The target was a bacterial methionine aminopeptidase.

Target sequence: MSIETEKDLIGLKKIGKIVGLVLKEMKAFAKSGMSTKELDDFGLDLLKRYGARSAPVITYNFPGTTCISVNREIAHGIPSSKKILKDGDLINIDVSAELGGYFGDNGSSFILGQAHPILSSLVDCSRTSLYKGVAQAKAGNRISDIGKAIHEEAKSYGFTVIKNLMGHGTGGSLHEAPKYIPCYEDKRYSQKLKSGMVLAIETFISTKSEIAMETSDGWTLVTRDGSYVAQQEHTIVVTDQEPILLTASNGV

Starting minibinder: MKDYDIKFESEEEEKLFEEILEEYEKLVKKNGGKPVFSKWDFKSRTLAGLTVEELKEYLEEVKKR

Computed backbone of the complex, before any changes:
Amino acid sequence: MSIETEKDLIGLKKIGKIVGLVLKEMKAFAKSGMSTKELDDFGLDLLKRYGARSAPVITYNFPGTTCISVNREIAHGIPSSKKILKDGDLINIDVSAELGGYFGDNGSSFILGQAHPILSSLVDCSRTSLYKGVAQAKAGNRISDIGKAIHEEAKSYGFTVIKNLMGHGTGGSLHEAPKYIPCYEDKRYSQKLKSGMVLAIETFISTKSEIAMETSDGWTLVTRDGSYVAQQEHTIVVTDQEPILLTASNGV
Amino acid sequence: MKDYDIKFESEEEEKLFEEILEEYEKLVKKNGGKPVFSKWDFKSRTLAGLTVEELKEYLEEVKKR
């Protein structure tokens, strides 16, 4: 969406803070021996306390409150009592929710406990590439400037990006125009940014493969070669200068 | 009705994209569900960045399911 009123900005700041706090608290709650279902139930309880509704549930009938993806699962992982977290796991949590007609979307990849050096480097790259992409999200720049900055940062670490997972517009619904904010420069998706635009900017930094595919569960995304992928995400408002980080409370 | 705004560079790209979405519709029906427009928008996001050669490979993988 584009912000039209002070009410829009207030509503977006409120839901952005909520999903940021929920993500932060879920990361702190995650521990070895916990199922992803238990972690998701904790996220559901927090959303209920804030009065917010799960965006994937209301938008797509997703079979979970949050998306929790482990190790070689890139994104859209279904919370399950059979998926037990272990020390050294690469975990992605994506929290999106609605309150009062406004949507916020954020996500983070992190390592539970001791980090393998390559996975630690991947997570660090996913964070630094997000900030480089977000720094391009100002009025007068183009969507392709965001993806170029993300891709250049990934290359500087010796990594690549997933080409078929990307950021999007948000705010009045979970996914809206601009629908395609790639992690690389694509001239097909080079719309100019305007002040007040609300964007979910997210990175998908990969160790090797560039293509995500759905598993047989119809939701969970993986690569064909089992590449590791790390994601970081903020919901932001485009301004003439630095963007407003609506989800800054997540500590990413 | 299509709820995506992909800018296709060729008729071949567009046909491959639509064929992949039709194969997903078949999988939904096989599993007792119905396709919805929001589901097509959701699936189209995983196709938007692919080349013609990558779309061909993707279609082959979907058909194996």
């Amino acid at each position: 969406m584009s912000i039209e009123t002070e009410k829009d900005l207030i509503g977006l700041k409120k839901i952005g803070k909520i999903v940021g706090l929920v993500l932060k608290e879920m990361k702190a709650f995650a521990k070895s021996g916990m199922s992803t279902k238990e972690l998701d139930d904790f996220g559901l309880d927090l959303l209920k306390r804030y009065g917010a509704r799960s965006a994937p549930v209301i938008t797509y009938n997703f079979p979970g409150t949050t998306c929790i993806s482990v190790n070689r699962e890139i994104a859209h992982g279904i919370p399950s009592s059979k998926k037990i977290l272990k020390d050294g796991d690469l975990i992605n949590i994506d929290v999106s929710a609605e309150l009062g007609g406004y949507f916020g979307d954020n996500g983070s990849s992190f390592i539970l406990g001791q980090a393998h050096p390559i996975l630690s480097s991947l997570v660090d790259c996913s964070r630094t590439s997000l900030y480089k992409g977000v720094a391009q999200a100002k009025a007068g720049n183009r969507i392709s400037d965001i993806g170029k900055a993300i891709h250049e940062e990934a290359k500087s670490y010796g990594f690549t990006v997933i080409k078929n997972l990307m950021g999007h517009g948000t705010g009045g619904s979970l996914h809206e125009a601009p629908k395609y904010i790639p992690c690389y420069e694509d001239k097909r998706y080079s719309q100019k940014l305007k002040s007040g635009m609300v964007l979910a900017i997210e990175t998908f930094i990969s160790t090797k493969s560039e293509i995500a595919m759905e598993t047989s569960d119809g939701w969970t995304l993986v690569t064909r070669d089992g590449s590791y992928v790390a994601q970081q995400e903020h919901t932001i408002v485009v301004t003439d200068q630095e963007p407003i980080l609506l989800t800054a409370s997540n500590g990413v | 009705m299509k709820d995506y705004d992909i800018k296709f560079e060729s008729e071949e790209e567009e046909k491959l994209f639509e064929e992949i979405l039709e194969e997903y519709e078949k999988l939904v029906k096989k599993n007792g569900g119905k396709p919805v427009f929001s589901k097509w928008d959701f699936k189209s996001r995983t196709l938007a960045g692919l080349t013609v050669e990558e779309l061909k490979e993707y279609l082959e993988e979907v058909k194996k399911r």

Every structure and binding effect described here was computed, not measured.

## Mutant 1

Following the changes of aspartate 3 to glutamate and glutamate 61 to aspartate, the target was predicted to be bound worse than by the starting design, the initial reference. The binder's Asp3 had made a backbone hydrogen bond to target Lys179, and its Glu61 a salt bridge to target Arg224. Charges were conserved, but no reliable pose emerged.

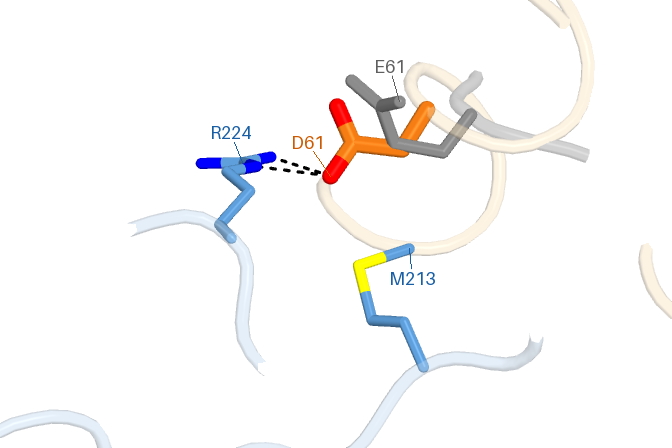
Glutamate 61 to aspartate near target Met213 and Arg224, with the old side chain gray, the new one orange and the target blue. Throughout, dashed lines are the polar contacts of just the one model drawn; the text goes by what most predictions agree on, which may be fewer bonds.

## Mutant 2

Changing binder loop residues lysine 7 and arginine 65 to isoleucine disfavored predicted binding. Lys7 had grazed target Arg188 and Tyr189, while Arg65 had hydrogen-bonded to the target's Glu214 backbone. Isoleucine has no polar side-chain group for such bonding, but the placement was too uncertain to blame either change.

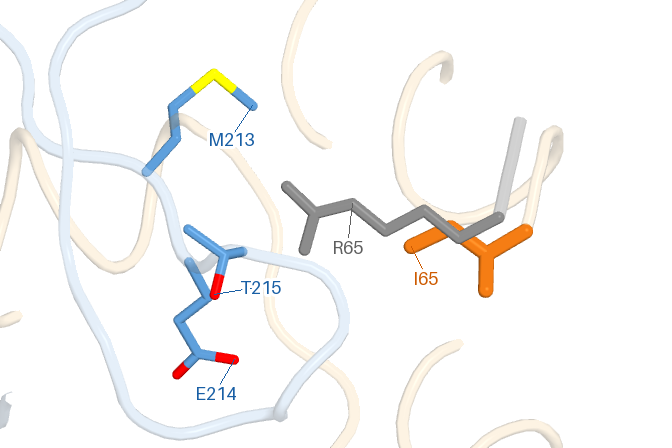
Arginine 65 to isoleucine, overlaid on the earlier pose near target Met213, Glu214 and Thr215.

## Mutant 3

The change was glutamate 61 to asparagine, and the predicted hold on the target was tighter. This helix 3 position gave up its bridge to target Arg224 but stayed against Met213. Elsewhere, binder Tyr24 and Lys7 gained hydrogen bonds to target Glu214 and Tyr189, respectively, perhaps outweighing the loss. This mutant became the reference.

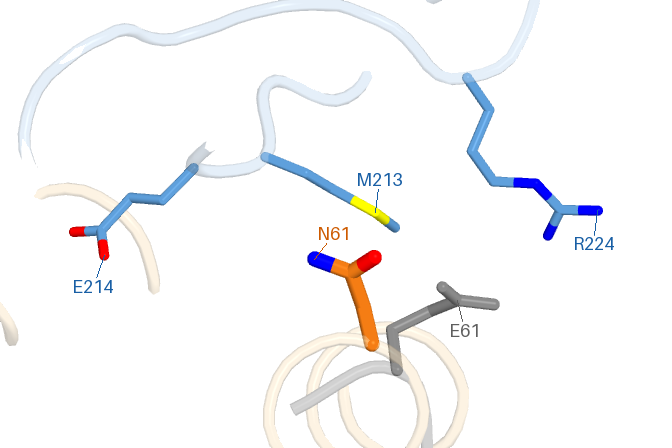
Glutamate 61 to asparagine near target Met213, Glu214 and Arg224.

## Mutant 4

Where aspartate 3 was changed to glutamine and alanine 48 to methionine, predicted affinity fell sharply. The binder's Asp3 had bonded to target Lys179, and its loop residue Ala48 had rested on target Tyr180. Methionine may have been too long there, although no dependable pose showed this.

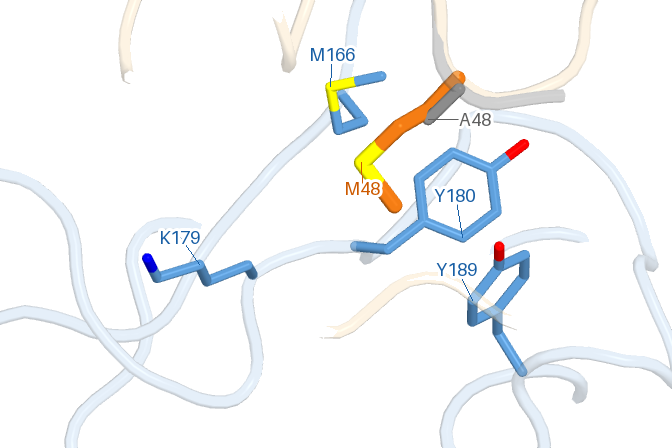
Alanine 48 to methionine near target Met166, Tyr180 and Tyr189.

## Mutant 5

The glycine 49 to aspartate variant was predicted to engage the target far less strongly than the reference, and could not be placed with confidence. The binder's Gly49 had lightly brushed target Lys163, Tyr184, Arg188 and Tyr189. Its loop may have needed glycine's small size or backbone freedom.

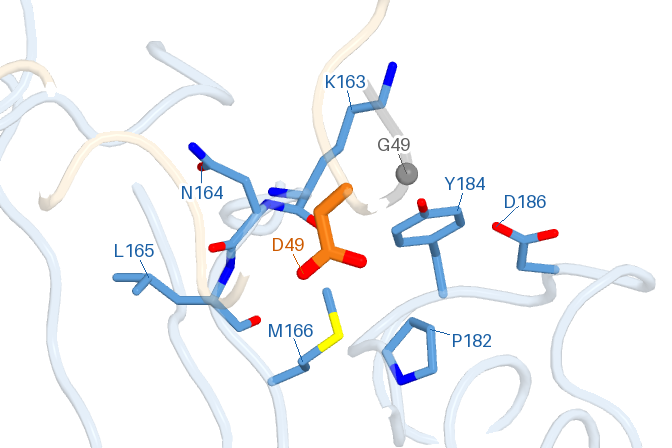
Glycine 49 to aspartate, overlaid on the earlier pose near target Lys163, Asn164 and Tyr184.

## Mutant 6

Following the changes of glutamate 13 to glutamine and threonine 46 to aspartate, predicted binding was far worse, with no reliable pose. Binder Glu13 had only skimmed target Arg188, whereas Thr46, in helix 2, had lain against target Leu221 and made a backbone hydrogen bond to Asn164. Burying a charge there could have been costly.

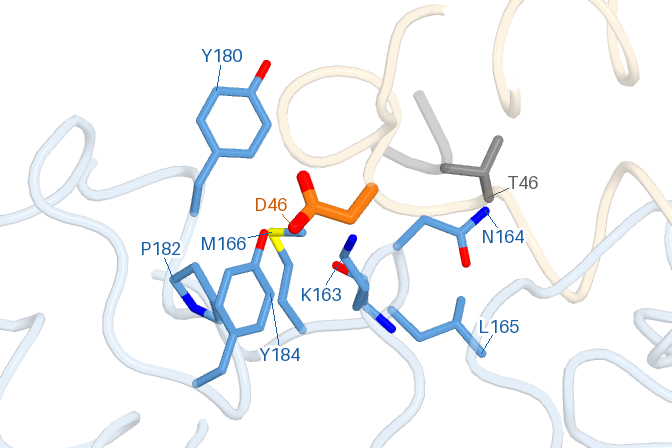
Threonine 46 to aspartate, overlaid on the earlier pose near target Asn164 and Met166.

## Mutant 7

Changing tyrosine 24 to arginine and phenylalanine 37 to serine strongly favored predicted binding. In binder helix 1, Arg24 replaced a hydrogen bond to target Glu214 with a salt bridge. Loop residue Ser37 touched target Tyr60, whereas phenylalanine had touched Trp219. Binder Leu27, Val28 and Asn31 settled against target Ser216 and Gly218, while backbone bonds near the binder's N-terminus disappeared. Charge pairing and reduced bulk may together have seated helix 1 more closely. This mutant became the reference.

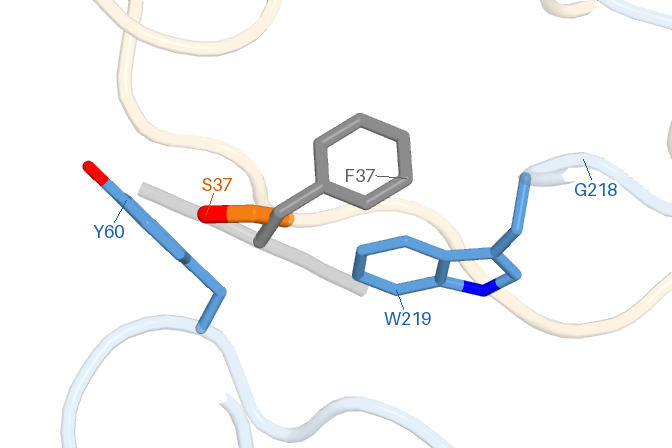
Phenylalanine 37 to serine near target Tyr60, Gly218 and Trp219.

## Mutant 8

The change was arginine 45 to phenylalanine, and the predicted hold was far looser. From binder helix 2, Arg45 had hydrogen-bonded to the backbone of target Met166 and Lys179 while lying against His175 and Tyr180. Phenylalanine cannot donate such bonds, which probably explained the lack of a credible pose.

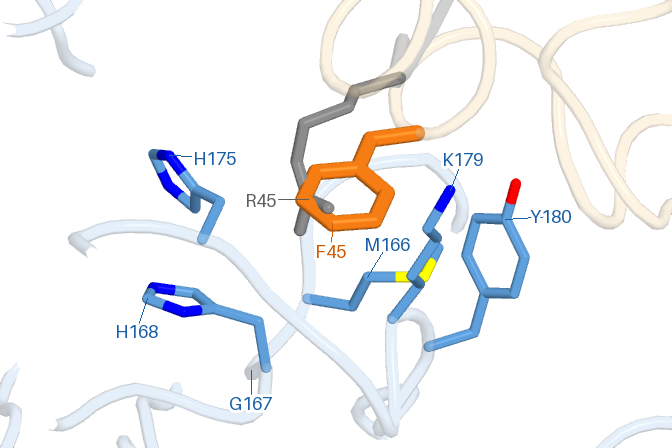
Arginine 45 to phenylalanine near target Met166, His175, Lys179 and Tyr180.

## Mutant 9

Where lysine 39 was changed to asparagine, predicted affinity dropped steeply. The binder's loop lysine had reached target Tyr60 and the Thr59 backbone. The shorter asparagine made no lasting contact, and binder Ser37 also left Tyr60. On this reference, the long side chain seemed to steady the loop.

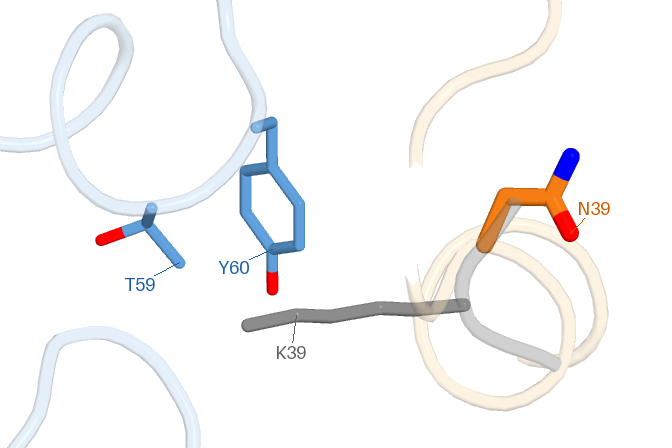
Lysine 39 to asparagine near target Thr59 and Tyr60.

## Mutant 10

The variant combining lysine 39 to asparagine with alanine 48 to valine was predicted to engage the target far less strongly than the reference. The binder shifted: Asn39 made a backbone hydrogen bond to target Glu214, and position 48 left target Tyr180 to graze Met213. Binder Glu9 lost its bridge to target Arg188.

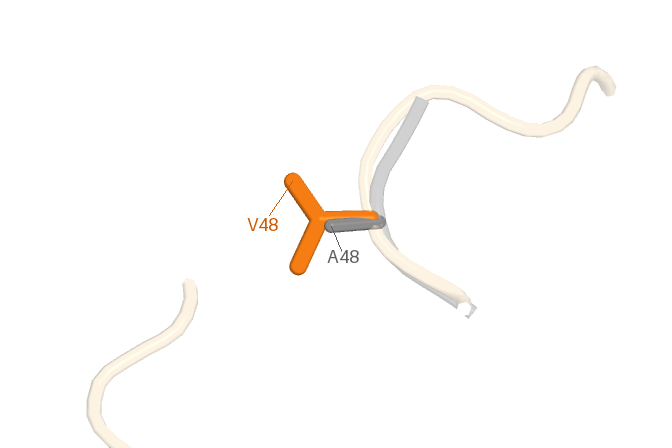
Alanine 48 to valine, with the old binder overlaid on the new pose and no target residue close enough to draw.

## Mutant 11

Following the changes of glutamate 9 to tyrosine and asparagine 61 to glutamate, predicted binding was worse. Binder Tyr9 exchanged a salt bridge to target Arg188 for packing and a hydrogen bond. Glu61 touched target Met213 but lost touch with Arg224, so the restored charge found no partner.

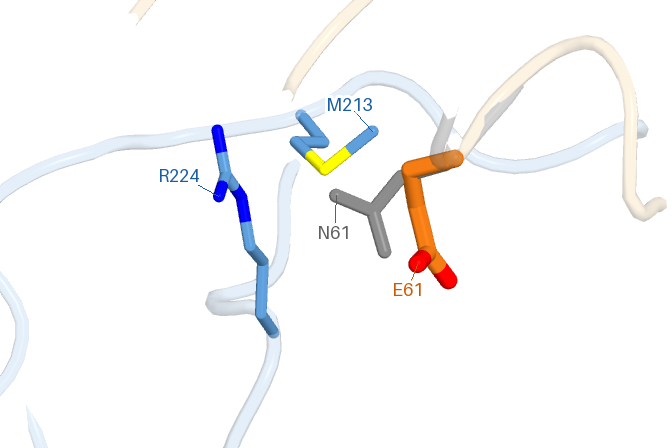
Asparagine 61 to glutamate near target Met213 and Arg224.

## Mutant 12

Changing lysine 39 to asparagine and asparagine 61 to glutamate favored predicted binding. Binder Asn39 again let go of target Thr59 and Tyr60, but Glu61 now bridged to target Arg224, and binder Phe42 gained target His175. Because Asn39 alone had been harmful, Glu61 apparently rescued it, although the contacts did not fully explain the reversal. This mutant became the reference.

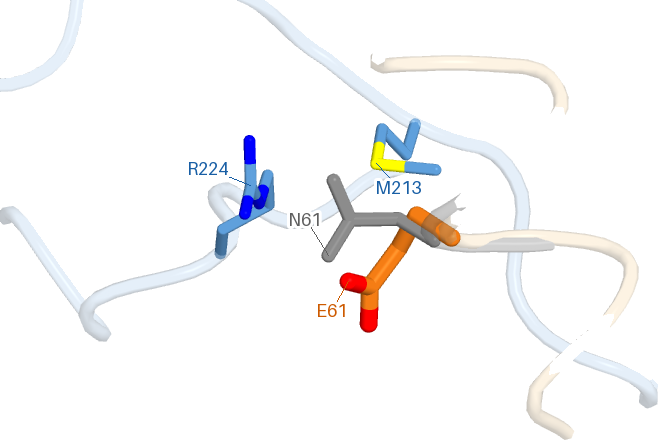
Asparagine 61 to glutamate beside target Met213 and Arg224.

## Mutant 13

The changes were asparagine 31 to histidine and leucine 50 to glutamine, and the predicted hold was far looser, with no trustworthy pose. Binder Asn31 had rested on target Ser216, and loop residue Leu50 on target Asn164 and Ile211. Either added bulk at 31 or lost hydrophobicity at 50 could have been responsible.

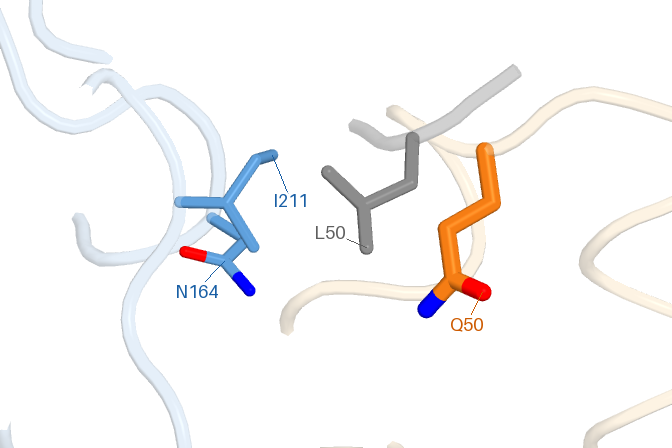
Leucine 50 to glutamine near target Asn164 and Ile211.

## Mutant 14

Where glutamate 54 was changed to alanine, predicted affinity fell sharply. In binder helix 3, glutamate had paired with target Lys163 and leaned on Ile211. Alanine scarcely reached Ile211, and binder Arg24 also lost its bridge to target Glu214. Both charge and length seemed to matter.

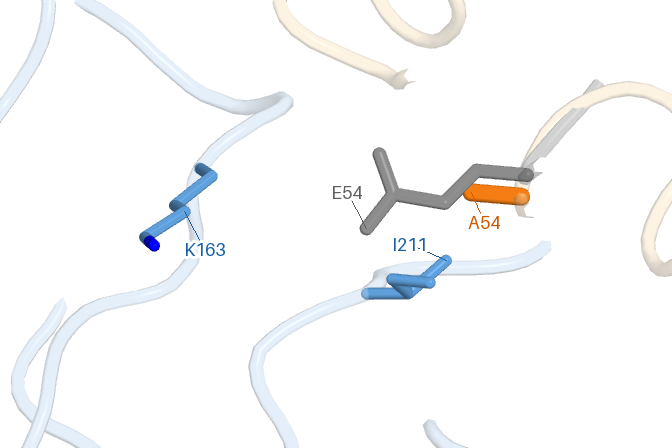
Glutamate 54 to alanine near target Lys163 and Ile211.

## Mutant 15

The serine 44 to isoleucine variant was predicted to engage the target far less strongly than the reference. Binder Ser44 had no persistent contact. Isoleucine brushed target Tyr180, while binder Arg45 lost that ring and Phe42 lost target His175. The branched side chain may have nudged helix 2 out of place.

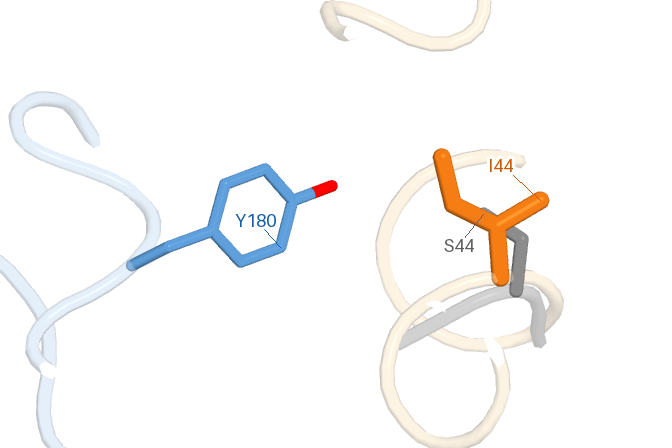
Serine 44 to isoleucine near target Tyr180.

## Mutant 16

Following the changes of aspartate 5 to glutamate and glutamate 61 to valine, predicted binding was far worse. Binder position 5 remained marginal, moving from target Lys179 toward Tyr180 and Tyr189. Val61 kept target Met213 but could not bridge to Arg224, and binder Lys34 lost its backbone bond to target Asp217. The missing bridge was a plausible cause, though it had been dispensable in mutant 3.

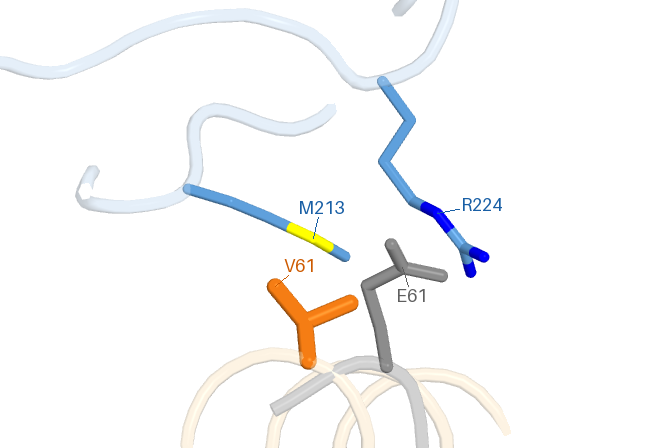
Glutamate 61 to valine near target Met213 and Arg224.

## Mutant 17

Changing glutamate 9 to tyrosine and alanine 48 to valine had a roughly neutral influence on predicted binding. Binder Tyr9 again traded the bridge to target Arg188 for packing and a hydrogen bond. Val48 kept target Tyr180 and added Met166 and Tyr189, possibly offsetting that trade. The reference was retained.

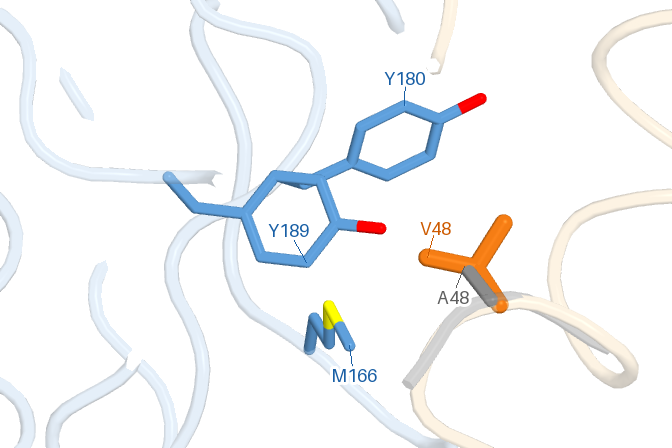
Alanine 48 to valine near target Met166, Tyr180 and Tyr189.

## The resulting design

Mutant 12 was best overall, with a confidently modelled interface and far better predicted binding than the start. It carried tyrosine 24 to arginine, phenylalanine 37 to serine and lysine 39 to asparagine, with position 61 back at glutamate.

Final sequence: MKDYDIKFESEEEEKLFEEILEEREKLVKKNGGKPVSSNWDFKSRTLAGLTVEELKEYLEEVKKR

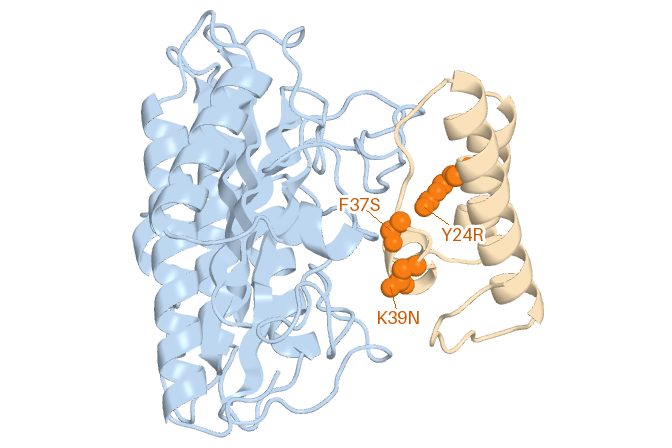
The final complex, with the target pale blue, the binder pale orange and side chains differing from the start as orange spheres.

The predictions favored a binder with Arg45 bonding to the backbone of target Met166 and Lys179, and Glu54 pairing with target Lys163. They favored Arg24 opposite target Glu214 together with a small residue at 37. Glu61 facing target Arg224 suited Asn39, whereas asparagine at 61 did better alongside Lys39. The best model also kept nonpolar binder residues Phe42 against target Tyr60, His175 and Trp219, and Leu50 against target Ile211.

Near target Tyr180, the predictions favored compact binder residues: serine at 44, alanine at 48 (valine was tolerated in one setting) and glycine at 49. They argued against adding bulk at 44 or 49, removing the charged side chains at 45 or 54, and assuming that a change would act alike in every background.